The target is small ribosomal subunit protein bS6 from the Patescibacteria group.

Target sequence: MAKHGFYAKIKVTFMQYELVLVVKVGSDIAKASEAVKDLLEKTGYSIAVNEDWGKKKLAYPLKKQTEGHYLYFTIAGTVNPNLLHTKFKQDESILRMLVVRKEEEQNNNQIVK

Starting minibinder sequence: NRRRRIRLRILIIMANFLESNDDEKMLRKFNRMSPKARKSFKRAVKRQVVKQLADEGVSEEEALSLFEEMFDAMVEAFEQ

Structure prediction before any mutation:
Amino acid sequence: MAKHGFYAKIKVTFMQYELVLVVKVGSDIAKASEAVKDLLEKTGYSIAVNEDWGKKKLAYPLKKQTEGHYLYFTIAGTVNPNLLHTKFKQDESILRMLVVRKEEEQNNNQIVK
Amino acid sequence: NRRRRIRLRILIIMANFLESNDDEKMLRKFNRMSPKARKSFKRAVKRQVVKQLADEGVSEEEALSLFEEMFDAMVEAFEQ
Repeated sequence: MAKHGFYAKIKVTFMQYELVLVVKVGSDIAKASEAVKDLLEKTGYSIAVNEDWGKKKLAYPLKKQTEGHYLYFTIAGTVNPNLLHTKFKQDESILRMLVVRKEEEQNNNQIVK
Repeated sequence: NRRRRIRLRILIIMANFLESNDDEKMLRKFNRMSPKARKSFKRAVKRQVVKQLADEGVSEEEALSLFEEMFDAMVEAFEQ
């Protein structure tokens, strides 16, 4: 159906994102991580990478916390991750969420078989 | 992979620097901000990234190139 003139009408595209979550120190990190994974999968994301980056000092206090526990995910899907901000704000143990769209980094290497 | 390590450091710096609600609102509306406001906000984030990466031995040129790419990608994630 779509030609050059209609390509812009196709809004559903598979996208990759990097997600950083800052979790309140003293929280059950394993439980928080599992809750995040469950939410991501229910929303329609697949999870390619999950890393625990440990505690780090915050540049500014958040909710009177001076440290946070950093979790990292690489996720993929067709849903705009802005929708996750509302859901994660309901969890008081999550201090911050940062999302960065992951673009293709190695176009030559990915094309070569 | 050096490039991946630097990118991850930038993610940490940006996540550490950005305040939660106010910066999120600014990122969602970044493309609608005045050119002066956009430049000021981006410059503040850039300064932290360049400074911290310089302390880790990353050249200013390399830090700026990756920052530009990643900042744009961050704004794109907050589109709409």

Both the structures and the effects of mutations are inferred from computation, not measured.

## Mutant R4H+I12Q

Against the starting design, which is the initial baseline, R4H+I12Q is predicted to bind equivalently. In binder helix 1, H4 loses the salt bridge to target E51, while Q12 still rests against target W53 and K56. Binder N16 gains a hydrogen bond to target Y70, which may offset the loss. Neither mutation is kept.

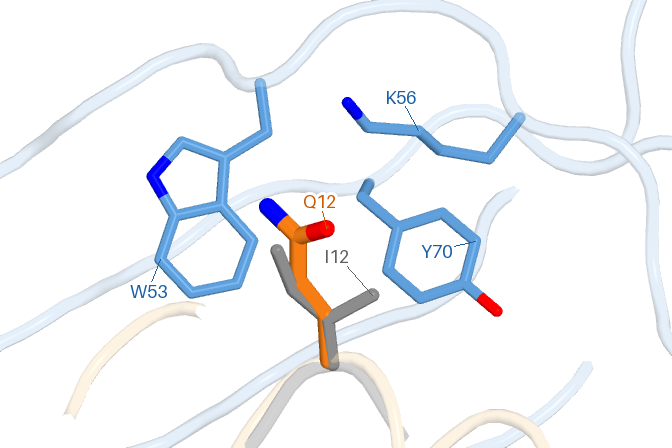
I12Q is shown with the old side chain in gray, the new one in orange, and target W53, K56 and Y70 in blue. Dashes in these pictures mark polar contacts in a single prediction; the discussion ignores those that don't recur across predictions.

## Mutant R7K+L11V

R7K+L11V has lower predicted affinity than the baseline and is discarded. Binder R7 originally pairs with target E18, and binder L11 contacts target E18, V20, Y72 and V100. The mutant cannot be placed reliably, but its shorter side chains may fail to reach these strand residues.

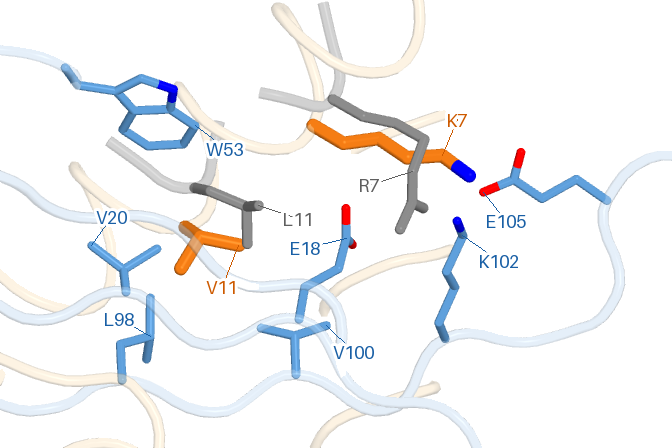
R7K+L11V is overlaid on the baseline pose near target E18, V20 and V100.

## Mutant A15W+L18Y

With A15W+L18Y, the binder is expected to grip the target less well. In the baseline, which is retained, both helix 1 residues contact target L98 and form backbone hydrogen bonds to target R96, and A15 also meets target V20. The mutant's position is uncertain; two aromatic rings may be too bulky here.

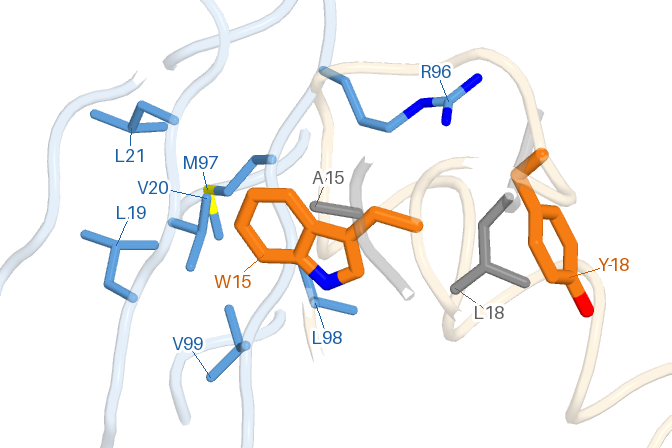
A15W+L18Y is overlaid on the baseline pose near target V20, R96 and L98.

## Mutant E24F+F78M

Here E24F+F78M raises predicted binding and becomes the baseline. In binder helix 2, position 24 trades a salt bridge with target K89 for contact with target T86. Position 78 in helix 4 only grazes target N82 before and after. The ring may suit this patch, although neither mutation is tested alone.

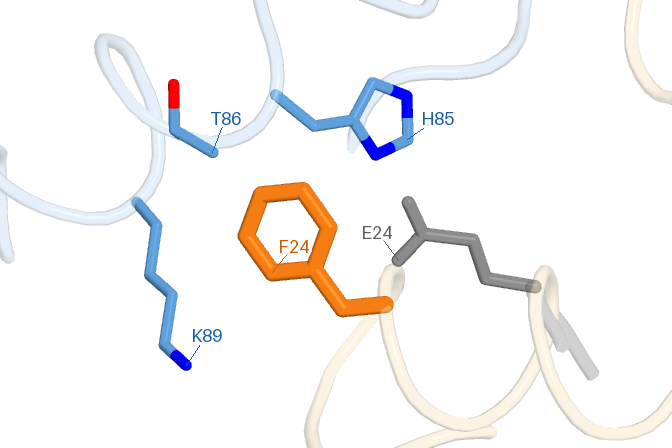
E24F is shown near target H85, T86 and K89, with the earlier binder overlaid on the mutant's pose.

## Mutant D23I+M74E+E76D

Compared with the baseline, D23I+M74E+E76D is predicted to bind far worse, has no dependable pose and is discarded. Isoleucine cannot reproduce the salt bridge from binder D23 to target R96. In helix 4, M74E puts a charge where methionine meets hydrophobic target L98, and E76D shortens the partner of target R101. Any of these could contribute.

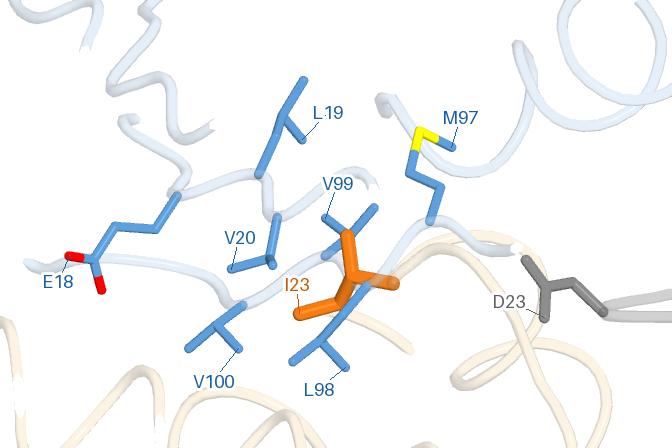
D23I is overlaid on the baseline pose, with target M97, L98 and V99 among the residues drawn.

## Mutant L8R

L8R has higher predicted affinity than the baseline and is carried forward. In binder helix 1, leucine contacts target W53 and Y72, whereas arginine retains only W53. Arginine can interact favorably with aromatic rings, but the contacts alone do not explain the gain.

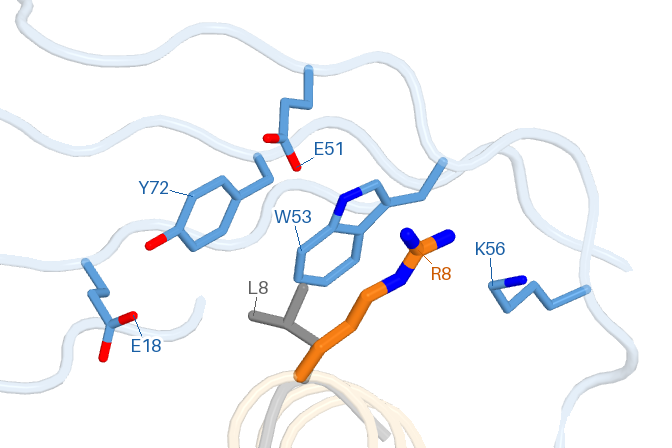
L8R is shown with target E51, W53 and Y72.

## Mutant N16R

With N16R, the binder's modelled grip weakens, so N16 stays. Arginine keeps a hydrogen bond to the target K57 backbone but loses those to target A59 and R96. Although some contacts form elsewhere, binder L11 loses target W53 and Y72, and binder A15 loses target L98. The longer side chain may disturb how helix 1 sits on the strands.

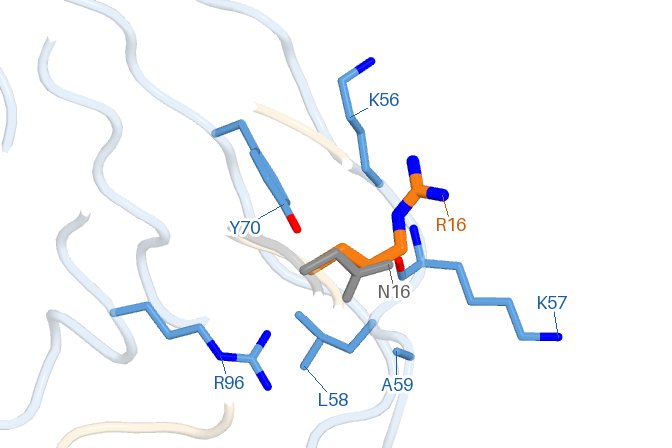
N16R is shown with target K57, L58, A59 and R96.

## Mutant F17D+E19L

Here F17D+E19L sharply lowers predicted binding and is discarded. Both original residues, near the end of binder helix 1, only brush target Y60 and R96, and the mutant has no reliable placement. Such light contacts do not account for so large a loss.

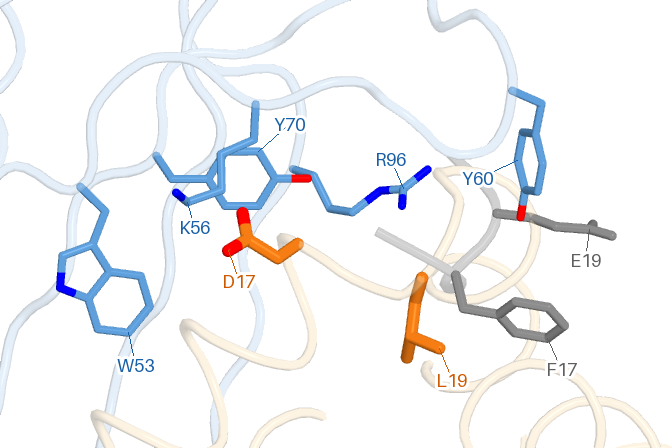
F17D+E19L is overlaid on the baseline pose near target Y60 and R96.

## Mutant R8I+M78K

Against the baseline, the computed binding of R8I+M78K is about equal, and neither mutation is kept. Binder I8 lies against target W53 as arginine does, and binder K78 remains marginal to target N82. Binder L18 loses its packing against target R96. In this pairing, a charge at position 8 appears dispensable.

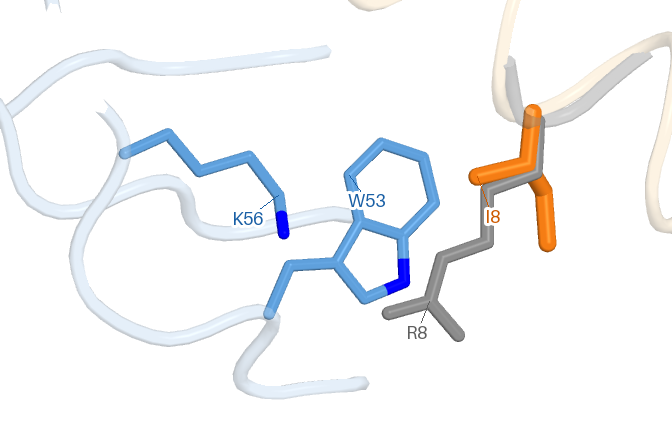
R8I is shown with target W53 and K56.

## Mutant E19Q+A73G

E19Q+A73G has higher predicted affinity and becomes the baseline. Binder Q19 turns a glancing contact with target Y60 into packing and a backbone hydrogen bond. In helix 4, G73 gives up packing against target R101 but keeps their backbone hydrogen bond. Binder S20 and D23 gain polar contacts with target R96, while binder N16 loses one and L18 leaves target L98. Closer engagement of the target's Y60 loop may contribute.

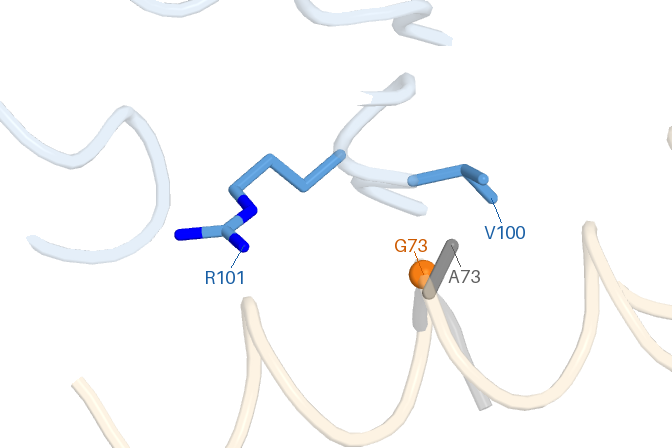
A73G is shown with target V100 and R101.

## Mutant A15M+D23N+Q52E

With A15M+D23N+Q52E, the binder is expected to grip better, and all three mutations are kept. Where binder A15 packs only against target L98, M15 also reaches V20, V22, Y70, R96 and M97. Binder N23 loses the aspartate's contacts with target H85, R96 and M97, and position 52 makes no lasting contact in either form. Flexible methionine plausibly fills a space that rigid tryptophan may not fit, although its effect is not isolated.

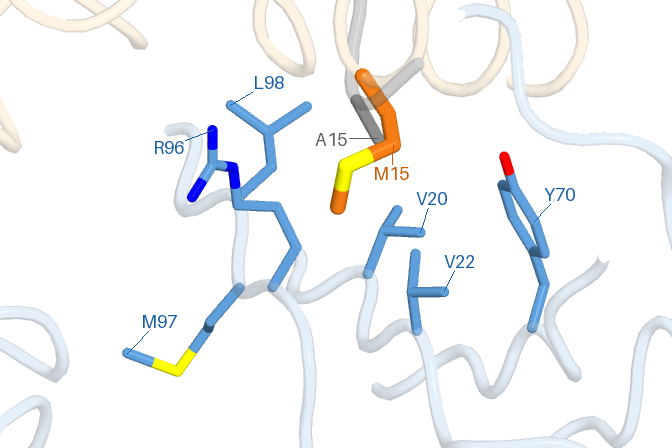
A15M is shown with target V20, V22, Y70, R96, M97 and L98.

## Mutant S20I+E76D

Here S20I+E76D lowers predicted binding and is discarded. In the binder loop after helix 1, I20 makes less contact with target Y60 than serine does. Binder D76 keeps the salt bridge to target R101. Although binder I12 gains target K56, binder R8 loses its salt bridge to target E51 and binder M14 leaves target L98, so the cost may arise along helix 1.

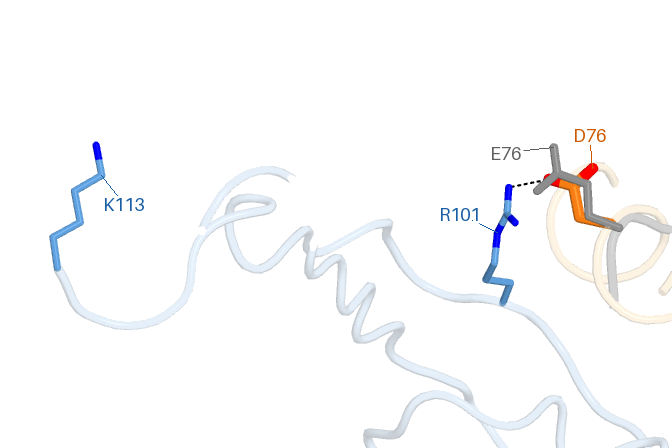
E76D is shown with target R101 and K113.

## Mutant S20D+N21G

Compared with the baseline, S20D+N21G is predicted to bind worse and is not kept. Binder D20 still lies against target Y60, but G21, at the start of helix 2, loses the asparagine's hydrogen bond to target R96. That loss, glycine's flexibility or the added charge could be responsible.

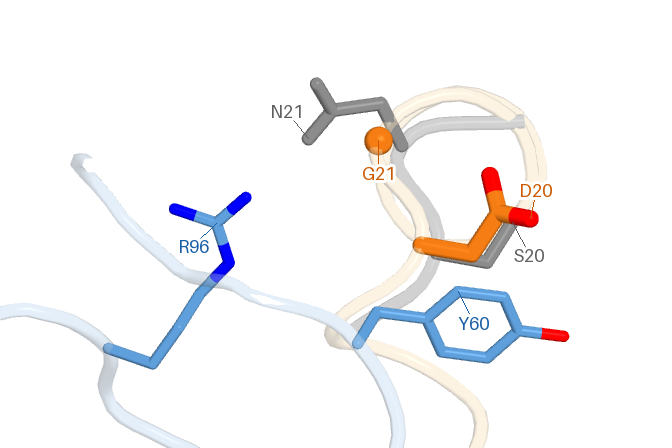
S20D+N21G is shown with target Y60 and R96.

## Mutant A77P

A77P has far lower predicted affinity and is discarded. Binder A77 sits against target V99, whereas proline only skims target H85 and M97 in a shifted pose. Binder V75 takes over the V99 contact, and binder E76 loses its salt bridge to target R101. Proline, which lacks a backbone amide hydrogen, probably distorts helix 4.

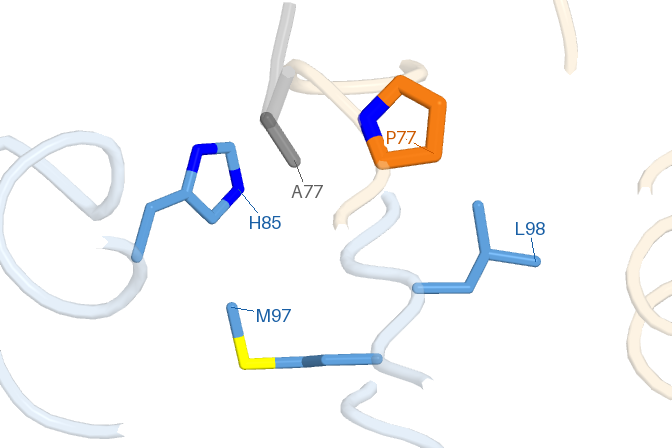
A77P is shown near target H85, M97 and L98, with the earlier binder overlaid on the mutant's pose.

## Mutant N16A+S20N

With N16A+S20N, the modelled grip improves, giving a new baseline. Binder A16 gives up close contact with target A59 and a hydrogen bond to target Y70, while binder N20 stays against target Y60. Binder Q19 hydrogen-bonds to both A59 and Y70, which may make N16 dispensable, but the contacts leave the gain unexplained.

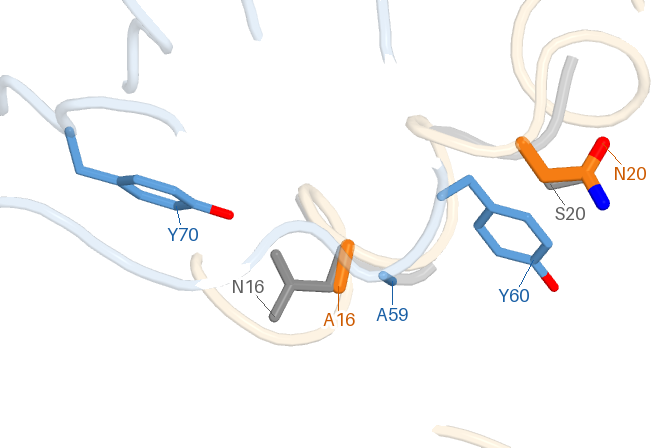
N16A+S20N is shown with target A59, Y60 and Y70.

## Mutant Q19I+N20P

Here Q19I+N20P lowers predicted binding and is discarded. Binder I19 keeps target L62 and gains a backbone hydrogen bond to target R96, but loses packing with target L58 and Y60 and the bonds to A59 and Y70. Binder P20 still meets Y60, while binder L18 and N21 lose their bonds to R96. The missing glutamine amide and proline's rigidity may both matter.

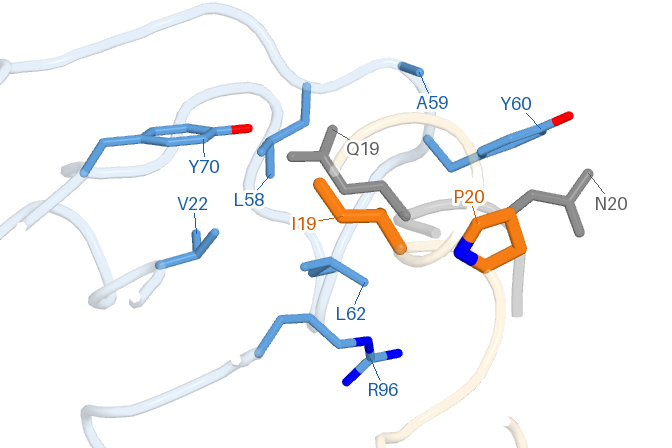
Q19I+N20P is shown with target L58, A59, Y60, L62, Y70 and R96.

## Final design and target preferences

The best design is the baseline established by N16A+S20N. It carries L8R+A15M+N16A+E19Q+S20N+D23N+E24F+Q52E+A73G+F78M, has a confidently modelled interface and is predicted to bind far better than the start.

Final sequence: NRRRRIRRRILIIMMAFLQNNDNFKMLRKFNRMSPKARKSFKRAVKRQVVKELADEGVSEEEALSLFEEMFDGMVEAMEQ

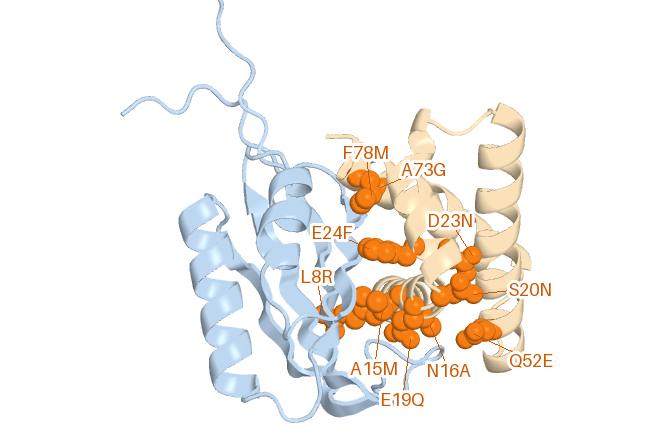
The final complex has the target in pale blue and the binder in pale orange, with side chains that differ from the start as orange spheres.

The predictions favor long aliphatic side chains at binder L11, M14 and M15, covering the target's strands around V20, V22, L98 and V100. Beside them, binder R7 and R8 pair with target E18 and E51, although position 8 also appears to accept isoleucine against target W53. Amides suit binder positions 19 to 21: Q19 engages the target's L58 to L62 loop and Y70, N20 meets target Y60, and N21 bonds to target R96. A small residue appears to suit position 16. In helix 4, binder M74 and A77 supply nonpolar contacts to target L98 and V99, while the G73 backbone and acidic E76 hold target R101.

The predictions argue most directly against proline at binder position 77 and arginine at 16. On the evidence of combined mutations only, they also disfavor shortening 7 and 11, aromatics at 15 and 18, acids at 17 and 74, aliphatic residues at 19, isoleucine, aspartate or proline at 20, and glycine at 21.